A mostly nonpolar surface, interrupted by polar side chains and exposed backbone, poses a double problem: a binder has to cover the hydrocarbon without stranding polar groups that were content in water. The site on this FMN reductase from the PVC group was of that kind, with methionines, leucines and prolines spread over helices and the adjoining loops.

Target sequence: MRIAVICCSLNPESRSAAMAEYLREPLSRAEIEVDWIDLRDHPLPMCDGSTVYGQPEVQAMGERVRAADGVILALPIYNYDANAAAKNLIELTGKPAWLNKTVSFICSAGGRGSFMSIMPMANSLMLDFRCVIVPRFVYADDSDFDDGELSSLIQERIAELAEETVRMTSALSQANAST

Starting 66-residue minibinder: SDEELKQDFRKNFKISMNWFKADLAKARAAGSGEGNDALIAFLELVLSAYGDFFREMFGDDPDTDN

Folding the sequences together gives this model.
Amino acid sequence: MRIAVICCSLNPESRSAAMAEYLREPLSRAEIEVDWIDLRDHPLPMCDGSTVYGQPEVQAMGERVRAADGVILALPIYNYDANAAAKNLIELTGKPAWLNKTVSFICSAGGRGSFMSIMPMANSLMLDFRCVIVPRFVYADDSDFDDGELSSLIQERIAELAEETVRMTSALSQANAST
Amino acid sequence: SDEELKQDFRKNFKISMNWFKADLAKARAAGSGEGNDALIAFLELVLSAYGDFFREMFGDDPDTDN
């Protein structure tokens, strides 16, 4: 079983990527393969709805998402929604990559808000690709960091999200293996 | 607004739950088998987790006609 952790921020000082590092310990306790993907290391073109899908870097990213049984998206919230790079990733890789995936979210924001800001993307994944959205959402803003360290409450929520993602992805993988 | 996003998600989440409920009913009607038992176990897990989340988030039962 494979889980992809995809850091979708393009900011060199990404807080969502920093949050995703707290997945390493809880995921290491599972007997699973983890594919760590940082979009800062994998430049993708802007989706044009046309010929861009044929580019080697788009095809390579699509195969990494397709090969995962579950995906953890770590991303910043911009304008009450997921950041543009996360949306672009999904547009470029599309249905072949995302169909029937288990998906969970780790979100960072600059100001106080709520995890409801990821719901437009969660809705799209549920309704268009029949994704299994893990019903544990992690959301942190600047107040959840103390001297650059994430609060113990948010770290605990990340561990719970990791465990639930593994549990739901494993059950889906077992159900799929019987077909 | 958060409330508008919450109500849109509530509606779409119920649609997703209803798809899983239909799949579960179909799987149960098909009877026992190793592959079918794994599918039933997965669907029961998802619906249990989704039901708990729905009650926590929205304060009502997903099976209630609102």
């Amino acid at each position: 079983m494979r889980i992809a952790v995809i850091c979708c921020s393009l900011n060199p000082e990404s807080r969502s990527a920093a949050m995703a590092e707290y997945l390493r310990e809880p995921l290491s306790r599972a007997e699973i393969e983890v594919d760590w993907i940082d979009l800062r290391d994998h430049p993708l073109p802007m989706c044009d709805g046309s010929t861009v899908y044929g580019q080697p870097e788009v095809q390579a990213m699509g195969e990494r998402v397709r090969a995962a049984d579950g995906v953890i998206l770590a991303l910043p919230i911009y304008n009450y929604d997921a950041n543009a790079a996360a949306k672009n990733l999904i547009e470029l890789t599309g249905k072949p990559a995302w169909l029937n995936k288990t998906v969970s979210f780790i979100c960072s924001a600059g100001g106080r808000g709520s995890f409801m800001s990821i719901m437009p993307m969660a809705n799209s994944l549920m309704l268009d690709f029949r994704c299994v959205i893990v019903p544990r959402f992690v959301y942190a803003d600047d107040s959840d960091f103390d001297d650059g360290e994430l609060s113990s409450l948010i770290q605990e929520r990340i561990a719970e999200l990791a465990e639930e993602t593994v549990r739901m992805t494993s059950a889906l993988s077992q159900a799929n293996a019987s077909t | 607004s958060d409330e508008e996003l919450k109500q849109d998600f509530r509606k779409n989440f119920k649609i997703s739950m209803n798809w899983f409920k239909a799949d579960l009913a179909k799987a149960r009607a098909a009877g026992s088998g190793e592959g079918n038992d794994a599918l039933i176990a997965f669907l029961e897990l998802v619906l249990s987790a989704y039901g708990d989340f729905f009650r926590e988030m929205f304060g009502d039962d997903p099976d209630t006609d609102n």

All structures and binding outcomes here were predicted by computer, and none was measured.

The binder laid two helices across the site. The first ran from the target's Ser114 past Met116, Asn123 and Leu127 to Arg130. The second covered the target loop from Val132 to Phe137 and the helix bearing Met168 and Ala175. Every swap was in the binder, and each mutant was made from and compared with the working design, meaning the best one up to that point.

The first mutant combined Leu5→Lys and Asp8→Glu in the first helix. Leu5 had rested on the target's Met116 and Pro120, while Asp8 only grazed Asn123. The pair was computed to be favorable, and this became the working design. Lys5 kept both nonpolar contacts and added a hydrogen bond to the backbone of the target's Tyr80, whereas Glu8 stayed marginal. Lysine's methylenes can stand in for leucine while its amine reaches farther, a plausible source of the gain, although the swaps were not tested separately.

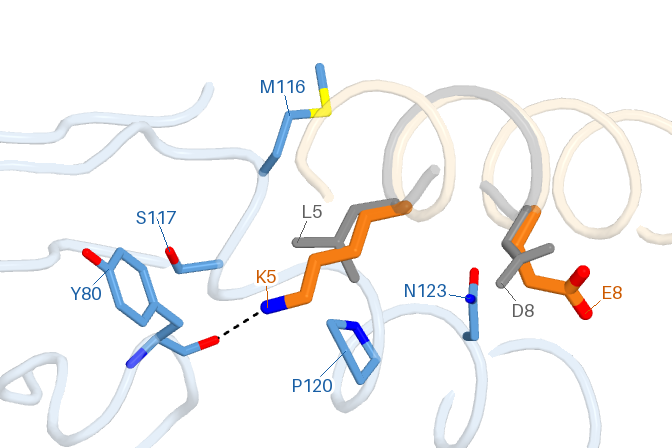
Leu5→Lys and Asp8→Glu, with old side chains in gray, new ones in orange and target residues, including Tyr80, Met116, Pro120 and Asn123, in blue. Dashes in these pictures mark polar contacts in a single prediction; the discussion ignores those that don't recur across predictions.

Next came Asp2→Glu with Lys5→Met. In the working design Asp2 just brushed the target's Met116, and Lys5 spanned Tyr80, Met116 and Pro120. This mutant was computed to be strongly unfavorable. Glu2 hydrogen-bonded to the target's Ser114, but Met5 kept only a faint touch on Met116, and the binder's Phe9 traded Met126 for Met116. Methionine cannot replace lysine's bond to the backbone, which may account for part of the cost.

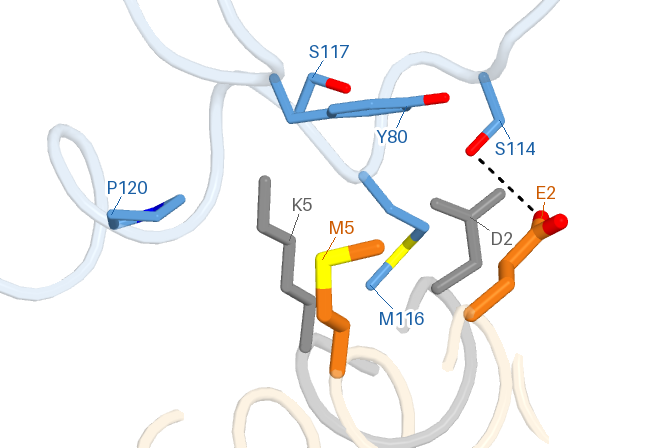
Asp2→Glu and Lys5→Met beside the target's Tyr80, Ser114, Met116 and Pro120.

Phe9→Thr changed a first-helix residue that lay against the target's Met119 and Met126. The swap was computed to be unfavorable, so Phe9 stayed. Threonine reached only Met119, although the binder's Phe53 picked up the target's Phe115. In this setting, that new contact apparently did not repay the loss of a ring against Met126.

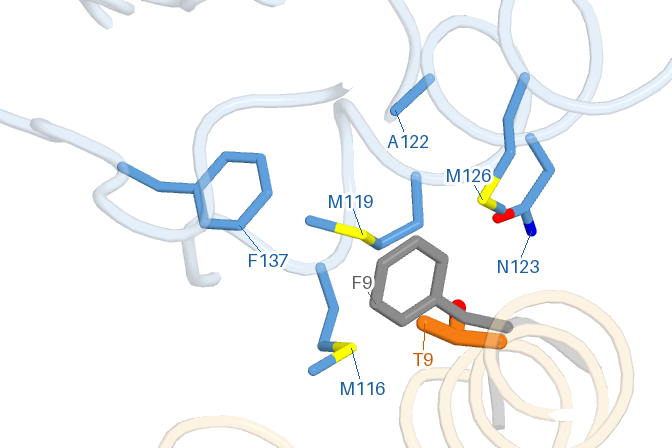
Phe9→Thr with the target's Met119, Asn123 and Met126.

On the second helix, Ala49→Leu enlarged a residue that scarcely reached the target's Pro135 and Glu164. The effect was computed to be essentially neutral, and the working design kept alanine. Leu49 settled against the target's Glu164 and Met168, but the binder's Leu45 lost Met168. One leucine may simply have taken over the other's job.

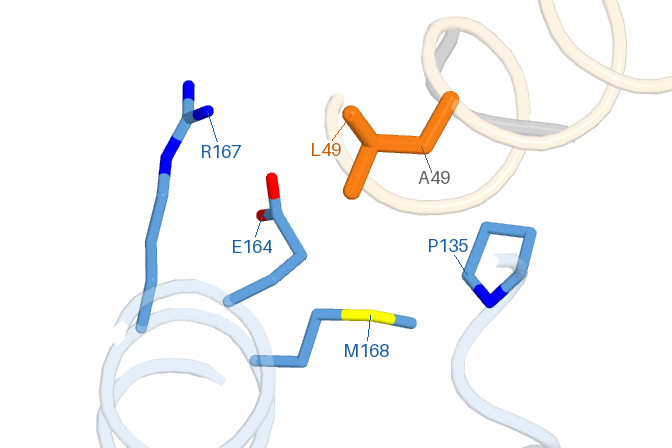
Ala49→Leu facing the target's Pro135, Glu164, Arg167 and Met168.

Asp2→Leu removed a charge near the binder's amino terminus, where aspartate had lightly touched the target's Met116. It was computed to be unfavorable. Leu2 merely skimmed the target's Gly113, Phe115 and Met116, while the binder's Lys5 and Lys6 came off Met116 and its Met57 came off Phe115. Aspartate often stabilizes the start of a helix, so replacing it may have unsettled this end of the interface.

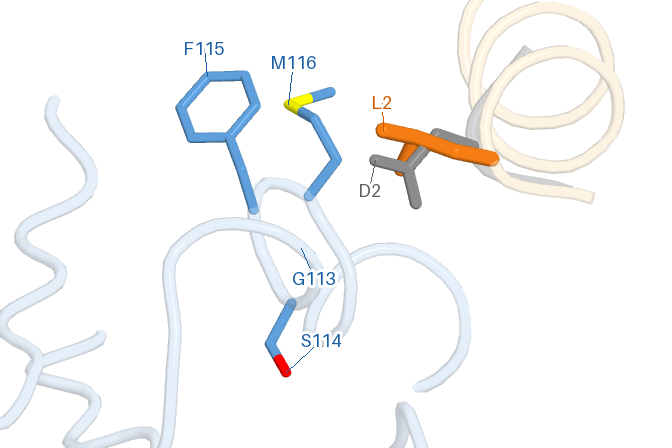
Asp2→Leu near the target's Gly113, Ser114, Phe115 and Met116.

Glu8→Tyr and Asn12→Ile were made together, one helical turn apart. Glu8 had hardly met the target's Asn123, whereas Asn12 hydrogen-bonded to it and lay against both it and Leu127. The computed effect was strongly unfavorable, and the binder could not be placed reliably. That left no contacts to interpret, though a bulky ring and a β-branched side chain might have crowded the space around Asn123.

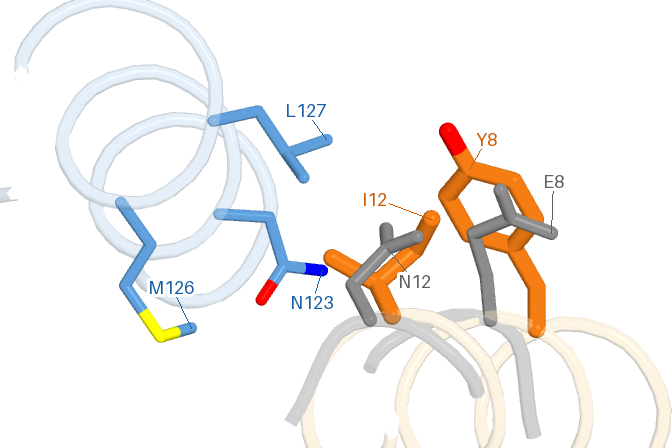
Glu8→Tyr and Asn12→Ile with the target's Asn123, Met126 and Leu127.

Another mutant altered both helices, through Trp19→Glu and Ala38→Leu. Trp19 had covered the target's Leu127 and Arg130, and Ala38 sat at the fringe by Gln174, Ala175 and Ser178. The combination was computed to be highly unfavorable, with no dependable binding geometry. Glutamate could in principle pair with arginine, but it lacks the indole's broad face. I suspect that loss, without being able to clear Leu38.

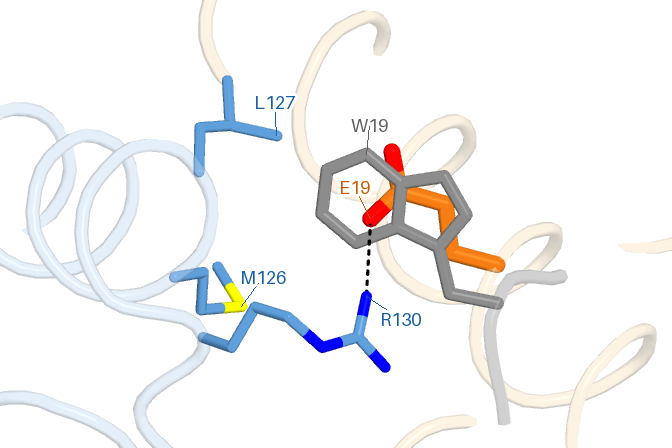
Trp19→Glu with the target's Met126, Leu127 and Arg130.

Phe42→Tyr added a hydroxyl to a second-helix ring nestled among the target's Val132, Ala171, Leu172 and Ala175. That one oxygen was computed to be strongly unfavorable, and no trustworthy complex emerged. None of those side chains can form a hydrogen bond, so the hydroxyl probably lacked either room or a partner to compensate for burying it.

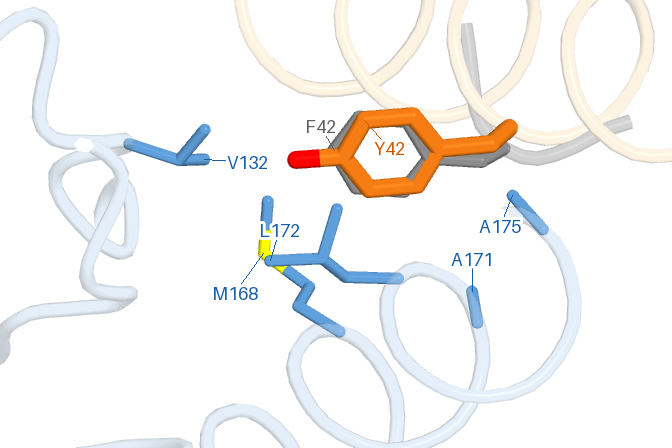
Phe42→Tyr among the target's Val132, Ala171, Leu172 and Ala175.

Trp19→Tyr exchanged the indole on the target's Leu127 and Arg130 for a smaller aromatic group. The exchange was computed to be unfavorable. Tyr19 made no lasting contact with the target, suggesting that the position needed tryptophan's reach and area as well as its aromatic character.

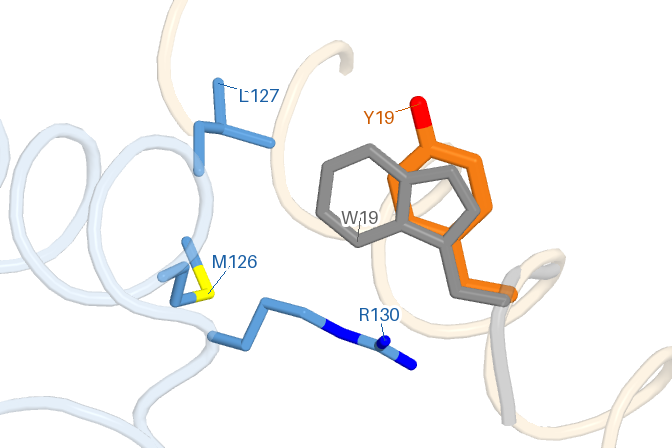
Trp19→Tyr beside the target's Met126, Leu127 and Arg130.

Phe42→Ile was paired with Met57→Gln. Phe42 had occupied the target's hollow between Val132 and Leu172, and Met57, farther along the second helix, had leaned on Phe115 and Met116. Together they were computed to be very unfavorable, leaving the binder's placement uncertain. Isoleucine might underfill a space suited to a flat ring, and glutamine would bring an amide to a greasy patch. Either could have been responsible.

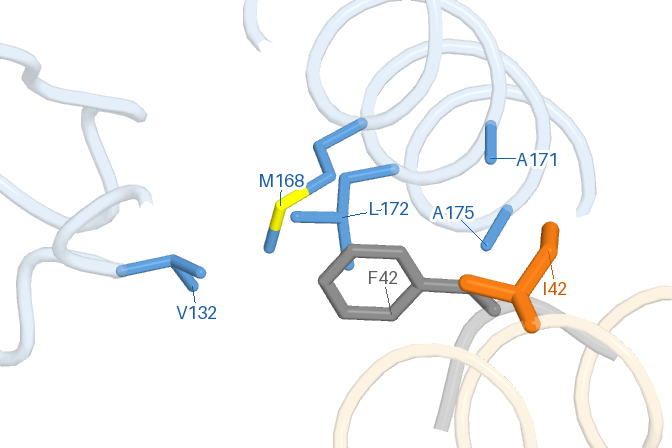
Phe42→Ile with the target's Val132, Met168, Ala171, Leu172 and Ala175.

Back on the first helix, Phe13→Val and Trp19→Asn replaced the ring on the target's Met126 and the ring on Leu127 and Arg130. This was computed to be strongly unfavorable. Neither new residue held a steady contact, and the binder's Ile15 also lost Leu127. The shorter side chains seemed unable to bridge the gap to the target.

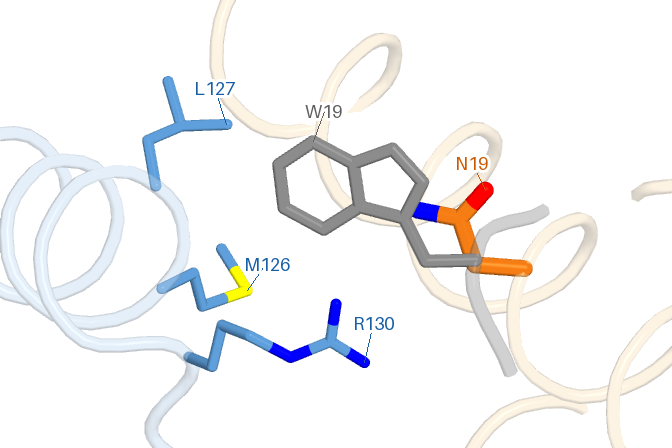
Trp19→Asn near the target's Met126, Leu127 and Arg130.

Leu39→Val and Tyr50→Ala trimmed two second-helix residues. Leu39 had touched the target's Ala175, while Tyr50 lay on Ile133 and Pro135 and hydrogen-bonded to the Ile133 backbone. The result was computed to be heavily unfavorable, with no well-defined bound arrangement. Alanine offers neither the ring nor the hydroxyl that suited this loop, making it the likelier cause, though Val39 may have contributed.

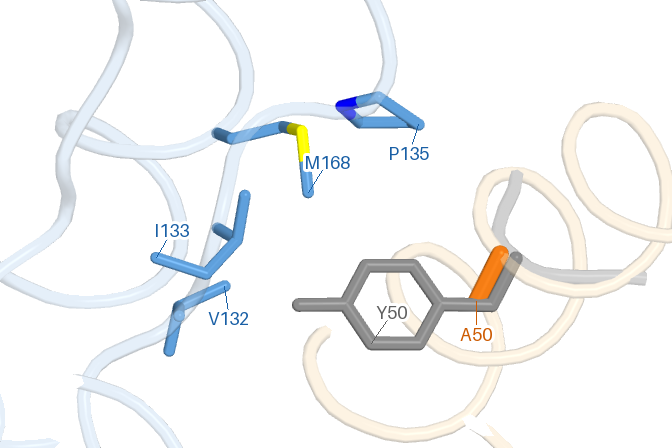
Tyr50→Ala, laid onto the working design's pose, with the target's Val132, Ile133, Pro135 and Met168.

Ile15→Phe put a ring where isoleucine had sat against the target's Leu127. The swap was computed to be unfavorable. Despite its size, Phe15 only grazed Leu127, so the compact aliphatic side chain was probably the better fit at this spot on the first helix.

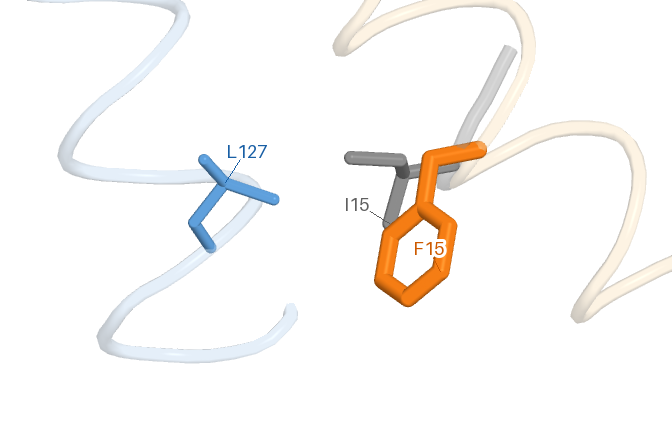
Ile15→Phe next to the target's Leu127.

Phe9→Met came with Met57→Gln. Phe9 had contacted the target's Met119 and Met126, and Met57 its Phe115 and Met116. The computed outcome was strongly unfavorable. Met9 retained only Met119 and Gln57 barely reached its two neighbors, although the binder's Phe53 gained Phe115. Thinning the nonpolar cover in two places probably mattered, but the cost could not be divided between the swaps.

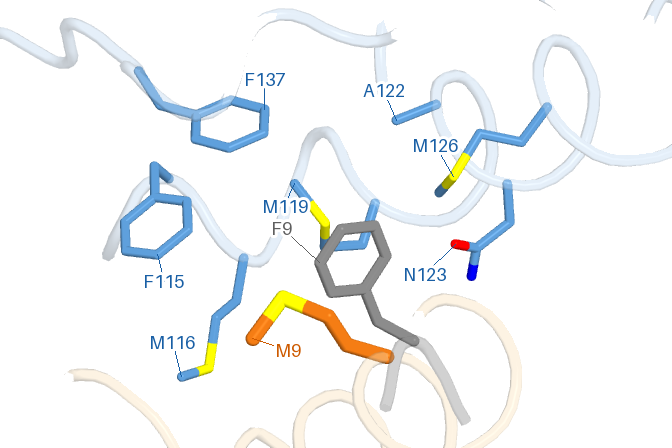
Phe9→Met with the target's Phe115, Met116, Met119 and Met126.

Lys5→Ile and Phe53→Glu removed one charge and introduced another. Lys5 had bonded to the target's Tyr80 backbone while lying across Met116 and Pro120, and Phe53 had rested on Pro135 and Phe137. The mutant was computed to be highly unfavorable and could not be positioned with confidence. Isoleucine cannot make lysine's hydrogen bond, and a carboxylate is a poor partner for two nonpolar rings, so both swaps were plausible liabilities.

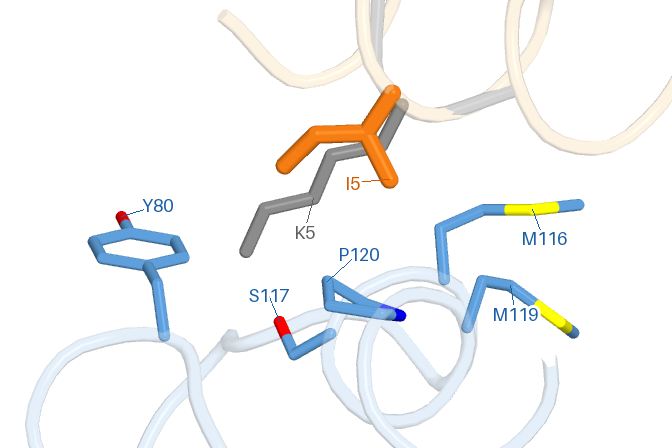
Lys5→Ile near the target's Tyr80, Met116 and Pro120.

Asn12→Ala shortened the residue that hydrogen-bonded to the target's Asn123 and touched both Asn123 and Leu127. It was computed to be favorable and entered the working design. Ala12 kept both neighbors without the hydrogen bond, while the binder's Leu45 lost the target's Met168. The contacts alone did not explain the gain. Alanine's preference for helices, or the lower cost of burying a methyl group in place of an amide, might account for it.

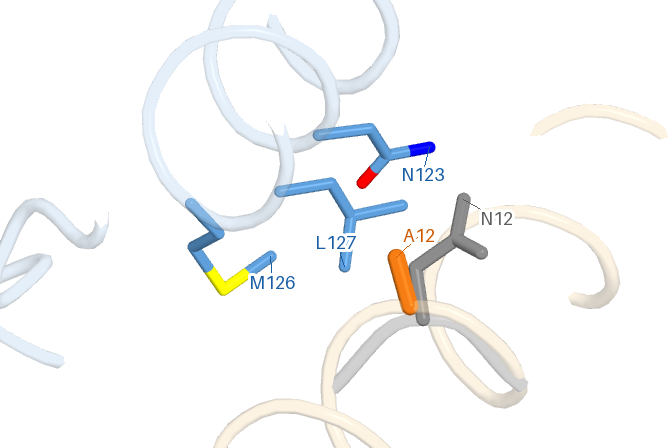
Asn12→Ala with the target's Asn123, Met126 and Leu127.

With Ala12 in place, Phe9→Thr and Ala49→Leu were tried together. Phe9 now touched the target's Met119, Asn123 and Met126, and Ala49 still barely reached Pro135 and Glu164. The pair was computed to be favorable, and both swaps were carried forward. Thr9 kept Met119 and hydrogen-bonded to Asn123, while Leu49 lay against Glu164 and Met168. The binder's Phe53 gained the target's Phe115, and its Lys6 lost Met116.

Earlier, the threonine alone had been unfavorable and the leucine neutral. Removing Asn12 may have freed the target's Asn123 to pair with Thr9, but neither swap was tested singly alongside Ala12, so the credit belonged to the combination.

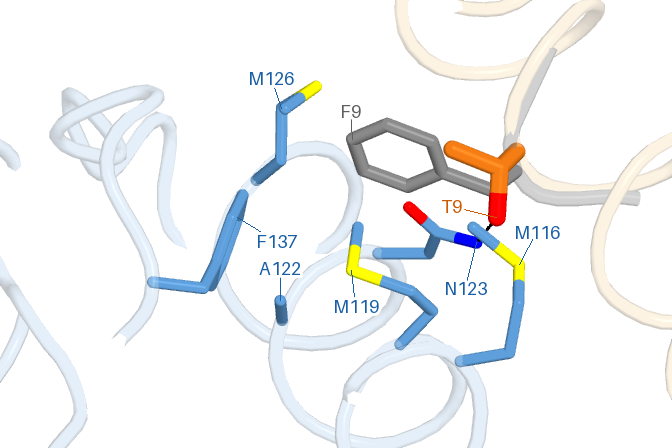
Phe9→Thr beside the target's Met119, Ala122, Asn123 and Met126.

Phe13→Met and Ile15→Phe changed the first-helix residues on the target's Met126 and Leu127, respectively. This mutant was computed to be unfavorable and was set aside. Each new side chain kept its predecessor's partner, so the contacts offered no clear explanation. A subtler mismatch of shape was possible, in keeping with the earlier result for Phe15 alone.

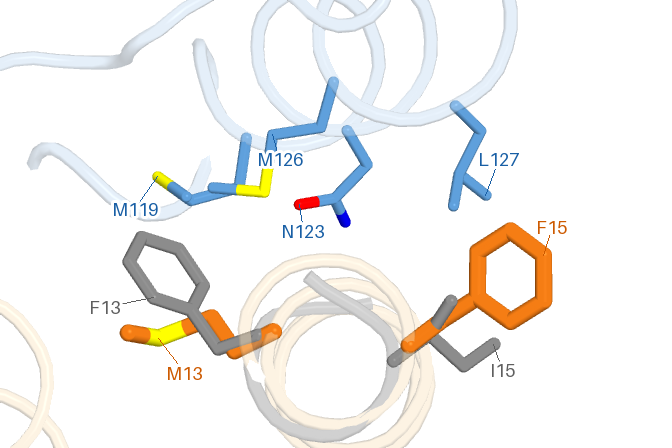
Phe13→Met and Ile15→Phe with the target's Met119, Asn123, Met126 and Leu127.

The best design overall therefore carried Leu5→Lys, Asp8→Glu, Phe9→Thr, Asn12→Ala and Ala49→Leu. Its binding was computed to be far more favorable than that of the starting design, and its interface was predicted with confidence.

Final sequence: SDEEKKQETRKAFKISMNWFKADLAKARAAGSGEGNDALIAFLELVLSLYGDFFREMFGDDPDTDN

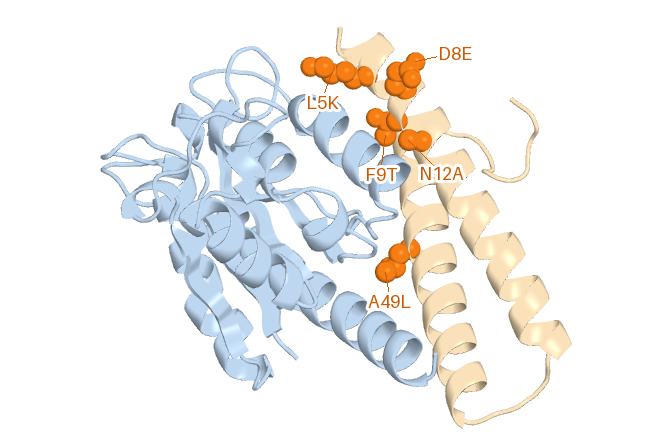
The whole final complex, with the target in pale blue, the binder in pale orange and the side chains that differ from the start as orange spheres.

For this target, the predictions favored a closely fitted nonpolar face. On the binder's second helix, that meant phenylalanine at 42 in the hollow by the target's Val132 and Leu172, where even an added hydroxyl was costly. It also meant keeping Tyr50, Phe53 and Met57 over the target's Ile133, Pro135, Phe137 and Phe115, although those three were changed only in double mutants. On the first helix, the preference was for tryptophan at 19 and isoleucine at 15 around the target's Leu127 and, on less direct evidence, phenylalanine at 13 on Met126.

The predictions favored polar groups where the target offered a partner: the binder's Asp2 by Ser114, Lys5 at the Tyr80 backbone and the Tyr50 hydroxyl at the Ile133 backbone. Facing the target's Asn123, they preferred a small alanine at 12, with threonine at 9 helping only in the company of Ala12 and Leu49. They argued against shrinking the aromatic anchors at 19 and 42, putting polar groups on the nonpolar patches, and adding hydrophobic bulk at 2 or 15 on the assumption that more is better.